# Nanobody substitutions against a Kutzneria response regulator receiver

The target is a response regulator receiver from Kutzneria sp.

Target sequence: MFSYGTHGFQEIDAQFLLLYTLVAQSALQSVGRARMAEEQIEQLRAAMESRAVIEQAKGILMAVRGLTDDQAFQELVAQSQRDNVKLRTVARRFVAMATGRVPGAKAGEGQ

Starting nanobody, numbered sequentially rather than by an antibody scheme: QVQLQESGGGLVQAGGSLRLSCAASGSIYNIYMSGWYRQAPGKQRELVAAIKRDGKALYANSVKGRFTISRDNAANTVYLQMNSLKPEDTAVYYCNVVEDDILHGLEVYWGQGTQVTVSS

Predicted starting complex, target first:
């Protein structure tokens, strides 16, 4: 319950304040959703890049060691377990050694 | 998020059989591959068998013809049937699952292991 102040806080002003608050809250929620969506897009991009490097590492193992596709994948998995690192990290290291690049260099440069 | 539990290990005489089970808890939506590895004392963990999404199996040469991997998709369970067991099969057996998560890429999950001991 609100009461009149001396100089202009009225029931209509309270209704405008409530409406403004609801609109502002909705706008803030929309910004939050956009940021979460942006984060999800970046996660997807990173996941696609990590899949690509795993396929590159498999291809190199197949060509250099005569492994089948499945054997190459299992070798990467085994190395991931031995080094206690993510599968994509093992793949990046292997590709870097095979191409002469330092692991973690800016992706998208050369090939 | 995904937890794997192996069961079915134990002590068995040479020539005997065991069936290992690996049950996955949690939500696994897109399995890329499942497998069994083993680790004997003082040795590195080595592949025993793997099964792909399409059902094709891969076996280590040392177990080919004796071990069979299979999968029950409805139960989210992978099995390893081990026949004609030898003392050199003695090891801790670990299952793994490779999930293809759209947002996180390929993720590998491991179980805690189950002991298999084959005595003469």
């Amino acid at each position: 319950m609100f009461s009149y102040g001396t100089h202009g806080f009225q029931e209509i002003d309270a209704q405008f304040l409530l409406l403004y608050t609801l609109v502002a809250q909705s706008a803030l929620q929309s910004v939050g959703r956009a940021r979460m969506a942006e984060e999800q897009i970046e996660q997807l991009r990173a996941a696609m890049e990590s899949r690509a490097v795993i396929e590159q590492a498999k291809g190199i193992l197949m060509a250099v060691r005569g492994l089948t596709d499945d054997q190459a994948f299992q070798e990467l998995v085994a190395q991931s377990q031995r080094d206690n690192v993510k599968l994509r990290t093992v793949a990046r290291r292997f590709v870097a050694m095979a191409t002469g690049r330092v692991p973690g260099a800016k992706a998208g440069e050369g090939q | 998020q995904v937890q794997l539990q192996e069961s079915g290990g134990g002590l068995v005489q040479a020539g005997g059989s065991l069936r290992l089970s690996c049950a996955a808890s949690g939500s696994i939506y897109n399995i890329y591959m499942s497998g069994w590895y083993r680790q004997a004392p003082g040795k590195q963990r080595e592949l025993v068998a793997a099964i792909k999404r399409d059902g094709k199996a891969l076996y280590a040469n040392s177990v080919k013809g004796r071990f069979t991997i299979s999968r029950d998709n409805a139960a989210n369970t992978v099995y390893l049937q081990m026949n004609s067991l030898k003392p050199e099969d003695t090891a801790v057996y670990y299952c793994n699952v490779v999930e293809d998560d759209i947002l996180h890429g390929l993720e590998v999950y491991w179980g805690q292991g189950t002991q298999v001991t084959v005595s003469s």

All structures here are modeled, and every effect on binding is a prediction that no experiment has tested.

## 1. L58R and L106H

The binder's Leu58, in CDR2, rests against target Asp70, while its Leu106, in CDR3, lies on target Ile54, Phe73 and Leu87. Predicted affinity falls sharply, and the starting design remains the parent. No reliable binding pose emerges. A polar histidine may suit that hydrophobic patch poorly, but its effect cannot be separated from the arginine's.

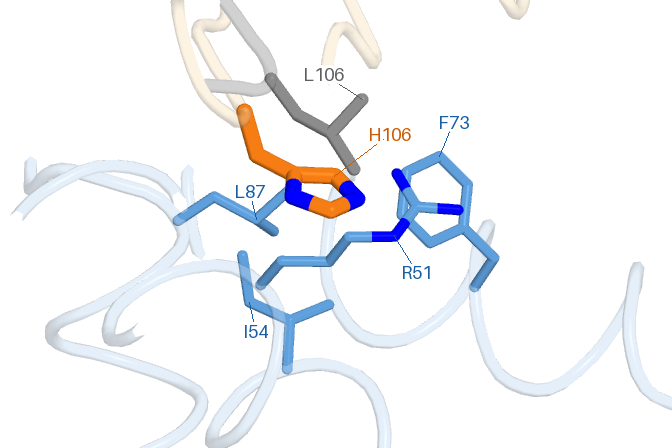
L106H, with the old side chain in gray, the new one in orange, and target Arg51, Ile54, Phe73 and Leu87 in blue. The close-ups each come from a single predicted structure, whose polar contacts are dashed; only those that persist from model to model count as bonds in the text.

## 2. D100S and V108I

In CDR3, Asp100 forms a salt bridge with target Arg51, and Val108 touches target Leu87. The design comes out far behind in the prediction and cannot be placed on the target with confidence. Serine removes a complementary charge and isoleucine adds bulk at an existing contact, so either could be responsible.

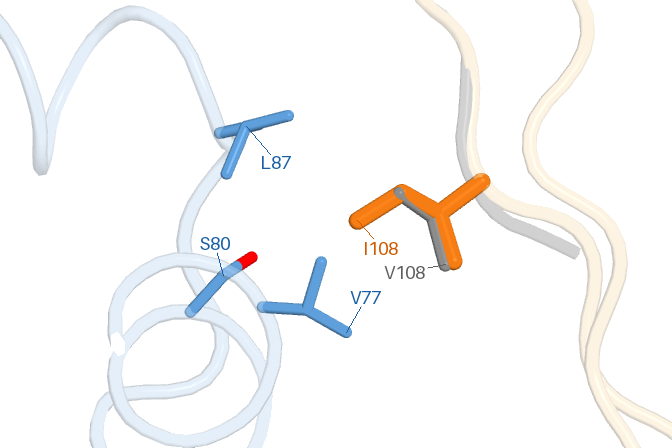
V108I beside target Val77, Ser80 and Leu87.

## 3. D101S, H104Y, E107D and V108S

All four positions are in CDR3. Asp101 makes a backbone hydrogen bond to target Arg51, His104 grazes target Ala47 and Arg88, Glu107 forms salt bridges with target Lys86 and Arg88, and Val108 meets target Leu87. The combination is computed to be unfavorable and is dropped.

The serines keep their predecessors' contacts, binder Tyr104 reaches target Gln43, and binder Lys56 pairs with target Asp70. However, binder Asp107 holds target Lys86 without Arg88, perhaps because it is shorter. Packing is also lost between binder Tyr37 and target Ala78, and between binder Leu106 and target Leu87. These losses may outweigh the gains.

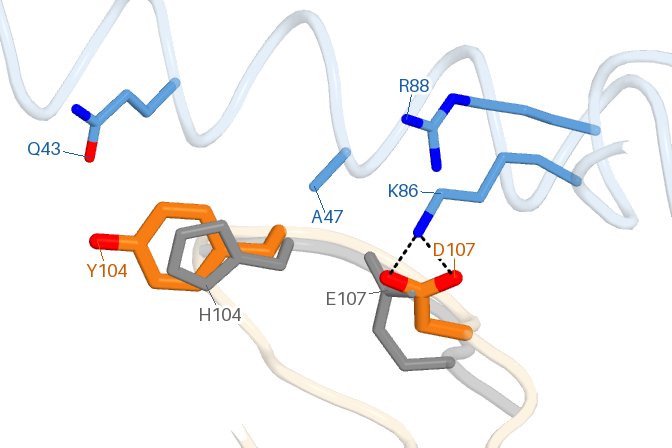
E107D and H104Y with target Gln43, Ala47, Lys86 and Arg88.

## 4. L103F

Leu103, in CDR3, leans on Leu44 in a target helix. With phenylalanine here, predicted affinity rises, and this design becomes the parent. The ring keeps target Leu44 and extends to Gln40 and Gln43, so the gain probably comes from covering more of the helix face.

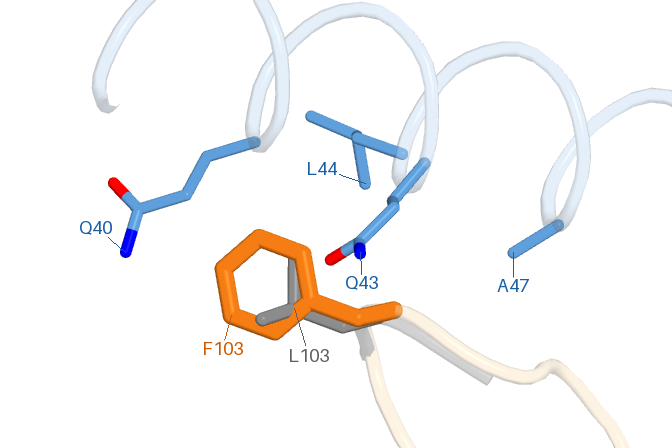
L103F against target Gln40, Gln43, Leu44 and Ala47.

## 5. I102S and F103W

Binder Ile102 and Phe103 both contact target Leu44, and the phenylalanine also covers target Gln40 and Gln43. Replacing them is computed to be strongly unfavorable, so the parent stays. Tryptophan keeps the same partners, whereas serine only brushes target Leu44, Ala47 and Arg51. Lost hydrophobic packing or an awkward fit of the larger ring could contribute.

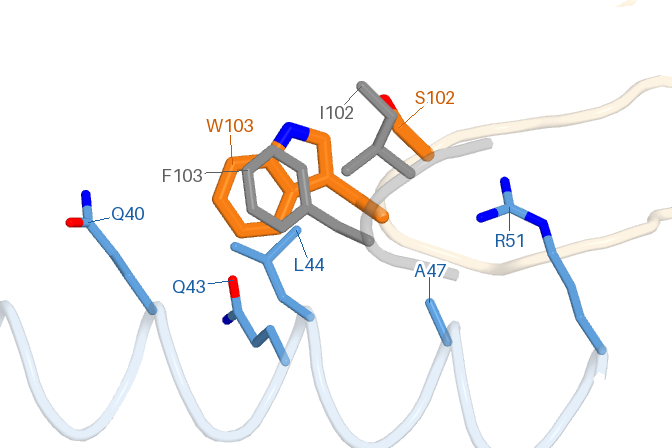
F103W and I102S near target Gln40, Gln43, Leu44, Ala47 and Arg51.

## 6. L58I

Binder Leu58 sits against target Asp70. Its isomer leaves predicted affinity about the same and is not carried forward. Isoleucine makes the same contact, suggesting that the branching of this side chain matters little.

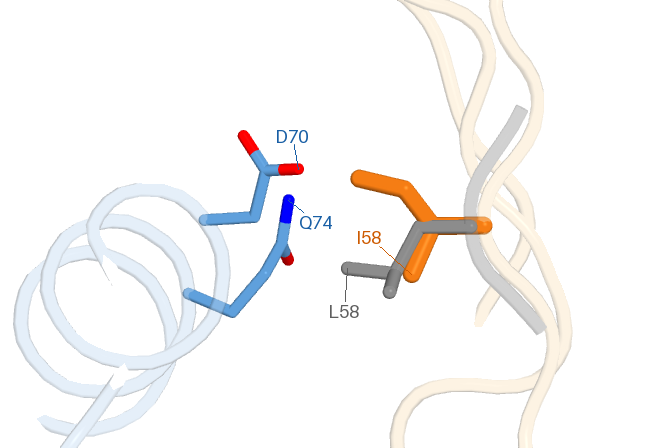
L58I next to target Asp70 and Gln74.

## 7. E99D and I102P

In CDR3, Glu99 has no consistent contact with the target, and Ile102 touches target Leu44. The prediction puts this design roughly level with the parent, which is retained. Binder Asp99 also lacks a partner, and proline only skims target Leu44 and Ala47. The isoleucine's packing thus seems dispensable, making its loss alone a weak explanation for design 5.

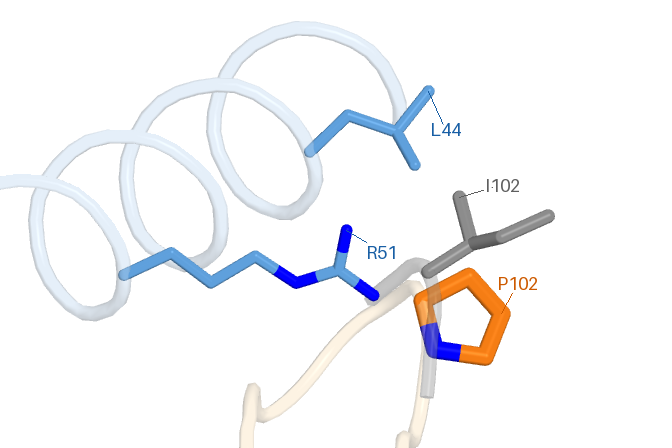
I102P with target Leu44 and Arg51.

## 8. L106F and E107S

Binder Leu106 occupies the patch of target Ile54, Phe73 and Leu87, while binder Glu107 pairs with target Lys86 and Arg88. Predicted affinity falls, and neither substitution is kept.

Phenylalanine contacts the same patch, and binder Met33 gains packing against target Gln74, but serine finds no lasting partner. The missing salt bridges are a likely cost, consistent with design 3, although the bulkier ring may also matter.

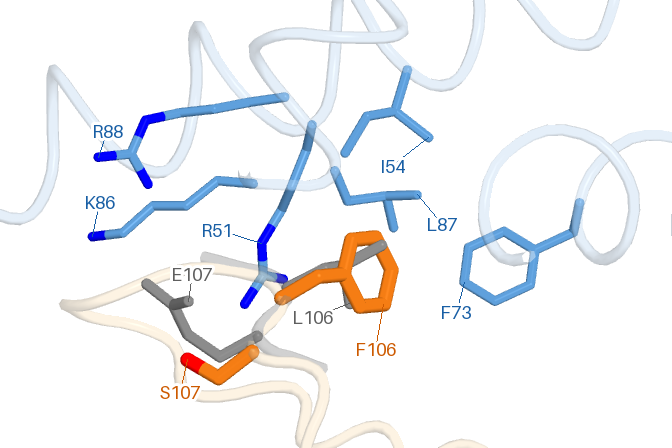
L106F and E107S among target Ile54, Phe73, Lys86, Leu87 and Arg88.

## 9. Y32H, K56R, F103T and G105M

Tyr32, in CDR1, lies against target Phe73, and Lys56, in CDR2, just reaches target Asp70. In CDR3, Phe103 covers target Gln40, Gln43 and Leu44, while Gly105 grazes target Ala47 and Arg51. This design comes out ahead in the prediction, and all four substitutions pass into the new parent.

Histidine keeps the contact with target Phe73, arginine has no stable partner, and threonine gives up most of the ring's packing. Methionine spreads over target Ala46, Ala47, Ser50 and Arg88, which may compensate. The backbone hydrogen bond to target Arg51 moves from binder Asp101 to His104, and binder Leu106 trades target Ile54 for Arg51. The loop appears to resettle, and this comparison alone credits no single substitution.

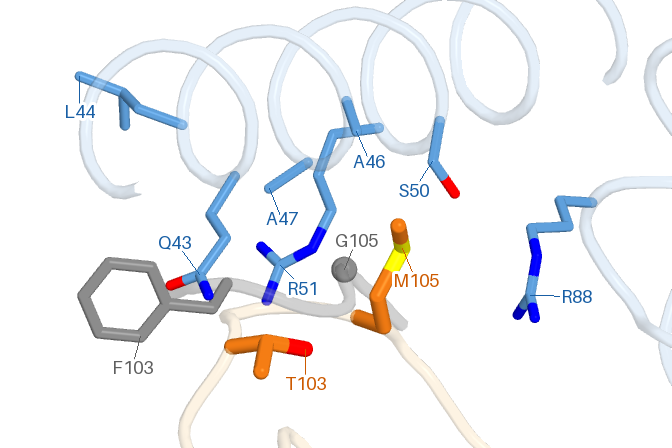
G105M and F103T with target Gln43, Leu44, Ala46, Ala47, Ser50 and Arg88.

## 10. M105G

Binder Met105, which contacts target Ala46, Ala47, Ser50 and Arg88, reverts to glycine. The reversion is computed to be unfavorable, so the parent keeps methionine.

Glycine hardly meets target Ala47 and Arg51. The backbone bond to target Arg51 returns from binder His104 to Asp101, and binder Ile102 and Leu106 regain target Leu44 and Ile54, respectively. Framework Tyr37, however, loses its hydrogen bond to the backbone of target Gln74 and its contact with target Ala78. Methionine helps in this background, probably through its added packing.

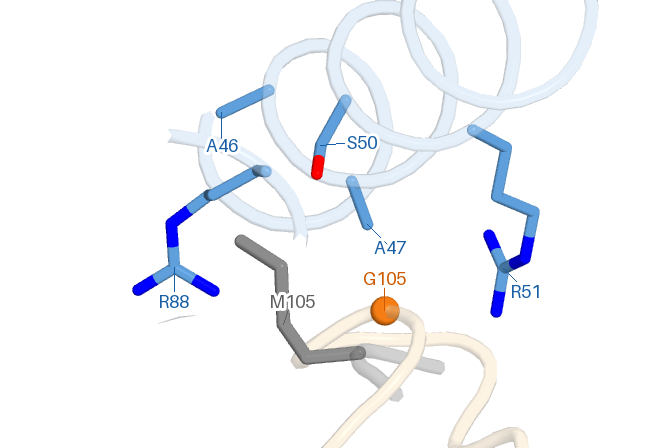
M105G facing target Ala46, Ala47, Ser50, Arg51 and Arg88.

## 11. L106A and V108A

Binder Leu106 now touches target Arg51, Phe73 and Leu87, the last of which also meets binder Val108. Trimming both to alanine makes predicted affinity fall steeply, and the design is set aside. It has no dependable pose, plausibly because methyl groups are too small to fill this hydrophobic part of the interface.

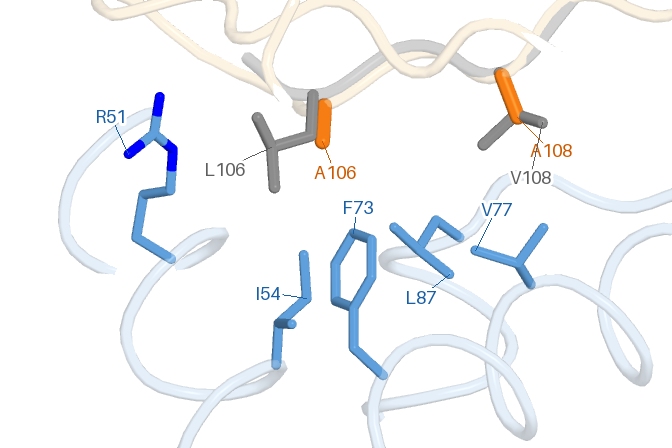
L106A and V108A laid onto the parent's pose, with target Arg51, Ile54, Phe73, Val77 and Leu87.

## 12. M33H and V98L

Met33 of CDR1 and Val98 of CDR3 both press against target Phe73. In the prediction the pair finishes far behind the parent and is discarded. The modeled complex is too uncertain to assign new contacts. A rigid imidazole or a longer aliphatic side chain might crowd the target's ring.

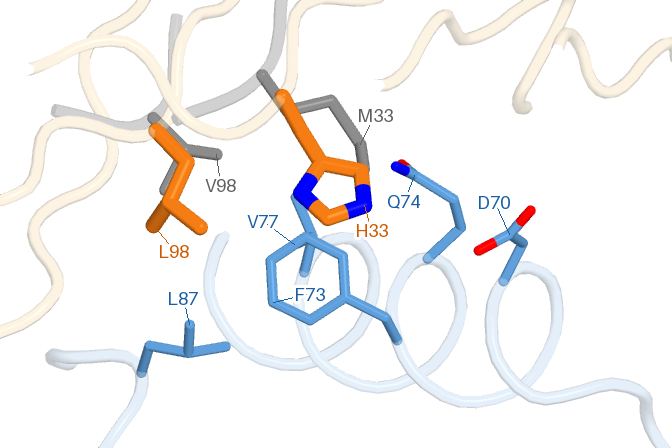
M33H and V98L around target Asp70, Phe73, Gln74, Val77 and Leu87.

## 13. L58K and H104Y

Binder Leu58 contacts target Asp70, and binder His104 makes a backbone hydrogen bond to target Arg51. These substitutions are computed to be highly unfavorable, leaving the parent unchanged. With no trustworthy pose, contacts cannot explain the result. As in design 1, a positive charge near target Asp70 accompanies a large loss, but a second substitution again obscures the cause.

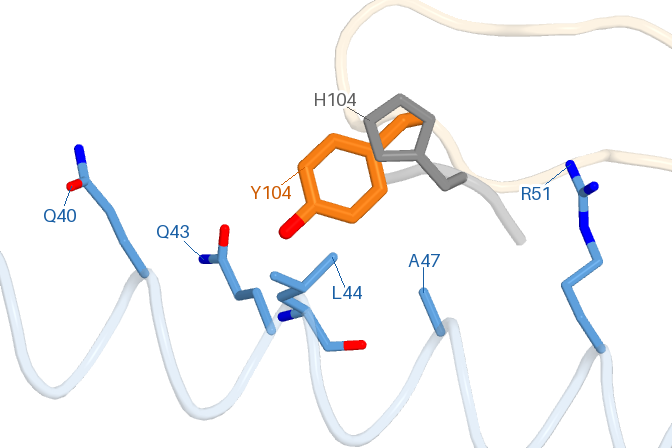
H104Y superimposed on the parent's pose, near target Gln40, Gln43, Leu44, Ala47 and Arg51.

## 14. M33T and M105G

Binder Met33 rests on target Phe73, and binder Met105 spans target Ala46, Ala47, Ser50 and Arg88. Predicted affinity rises, and this design takes over as parent.

Threonine still meets target Phe73, while CDR2 gains contacts from Ala50 to target Gln74 and from Leu58 to target Gln71. Glycine again makes little contact. Target Arg51 switches its backbone bond from binder His104 to Asp101 and loses touch with binder Leu106. Because M105G alone is unfavorable in the same parent, the gain points to M33T. The shorter side chain may let CDR2 settle closer to the target.

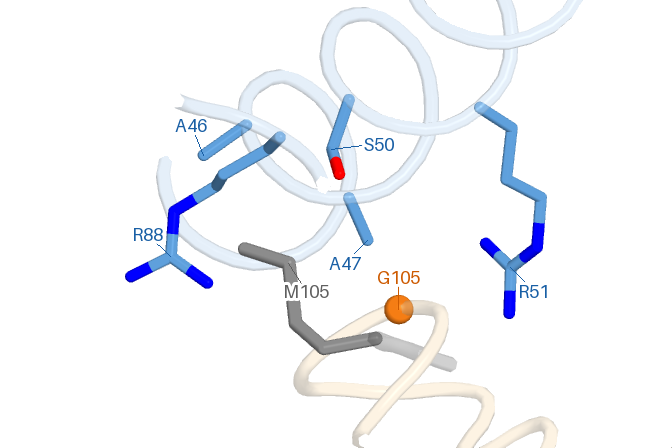
M105G alongside target Ala46, Ala47, Ser50, Arg51 and Arg88.

## 15. D100Q

Binder Asp100 forms a salt bridge with target Arg51. Glutamine comes out behind in the prediction and is not adopted. It offers the arginine a neutral hydrogen bond, and the backbone bond from binder Asp101 disappears. Binder Ile102 gains contact with target Leu44, apparently too little to offset the lost charge pairing.

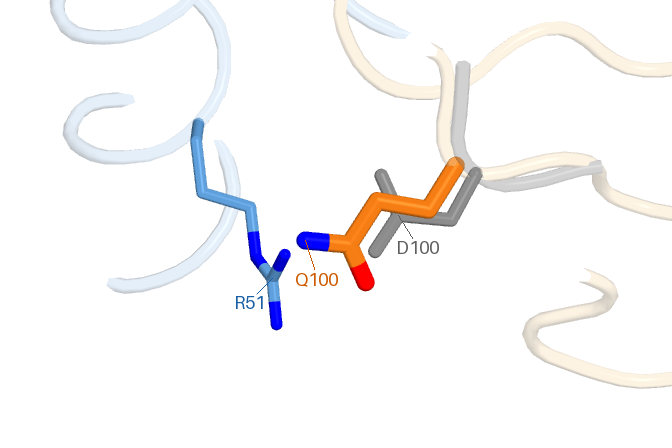
D100Q opposite target Arg51.

## 16. D100W

Tryptophan replaces the same binder aspartate, the partner of target Arg51. Predicted affinity falls, so aspartate stays. The indole lies against the arginine, binder Asp101 again loses its backbone bond, and binder Ile102 again meets target Leu44. Aromatic packing seems an inadequate substitute for the salt bridge.

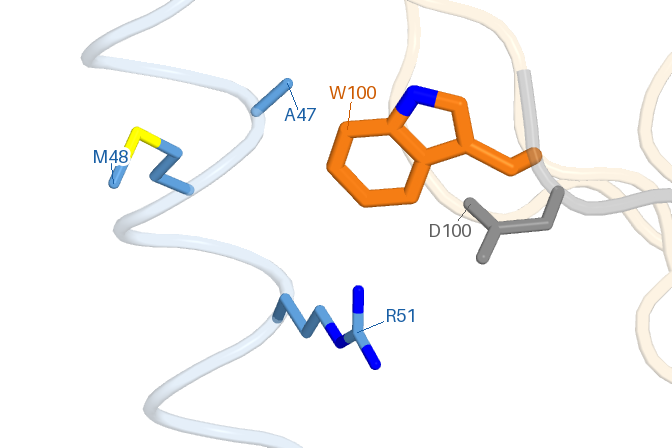
D100W with target Ala47, Met48 and Arg51.

## 17. N96K and D100E

In CDR3, Asn96 lightly touches target Gln74 and Val77, and Asp100 pairs with target Arg51. The design is computed to be very unfavorable and is not kept. No convincing pose is found. Glutamate preserves the charge, so its extra length may be the problem, or the lysine may push a long, charged side chain into a confined space.

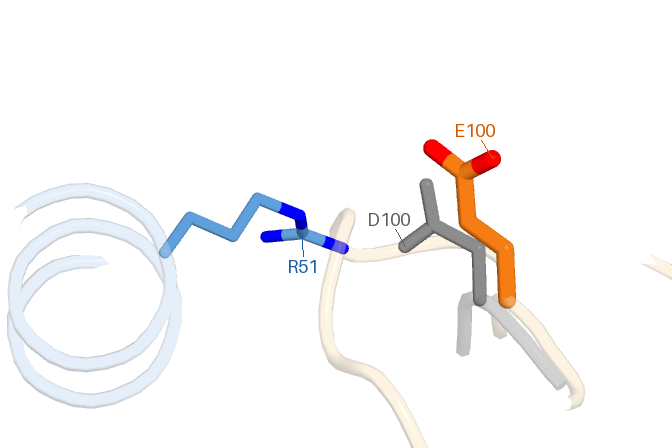
D100E placed on the parent's pose beside target Arg51.

## The final design and what the target favors

Design 14 is the best overall, far ahead of the start in predicted affinity, with an interface modeled at moderate confidence. It carries Y32H, M33T, K56R and L103T.

Final sequence: QVQLQESGGGLVQAGGSLRLSCAASGSIYNIHTSGWYRQAPGKQRELVAAIKRDGRALYANSVKGRFTISRDNAANTVYLQMNSLKPEDTAVYYCNVVEDDITHGLEVYWGQGTQVTVSS

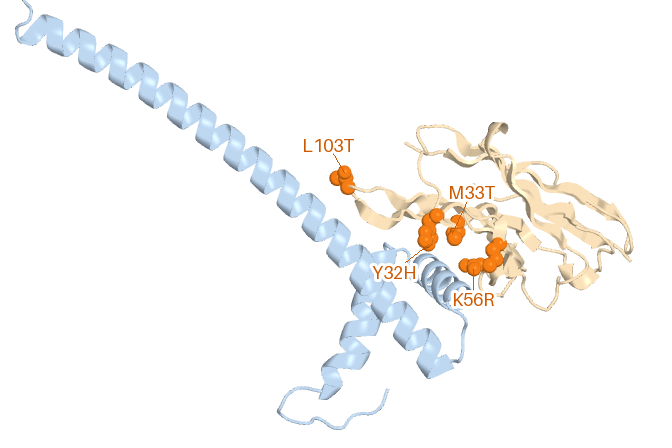
The final complex, with the target in pale blue, the binder in pale orange and side chains that differ from the start as orange spheres.

The predictions favor a hydrophobic center on target Ile54, Phe73 and Leu87, met by the medium-sized aliphatic side chains of binder Val98, Leu106 and Val108. Binder His32 and Thr33 also contact target Phe73, and compact threonine is preferred to methionine. Framework Tyr37, Gln44, Arg45, Leu47 and Trp110 extend the interface along the target helix from Gln74 to Arg82, though none is varied here.

Around this center, the predictions favor matched charges: aspartate at binder position 100 for target Arg51, and probably glutamate at 107 to reach target Lys86 and Arg88. Binder Lys52 and Arg56 pair with target Asp70 in the final model, while position 58 accepts leucine or isoleucine. Binder Phe103 and Met105 each help in one background, but the best design has neither.

The clearest change to avoid is neutralizing binder Asp100. Other warnings come only from combined substitutions. On the binder, shrinking Leu106 and Val108 or making them polar, shortening Glu107, enlarging Val98 or Val108, and placing histidine at 33, tyrosine at 104 or a positive charge at 58 or 96 all accompany lower predicted affinity.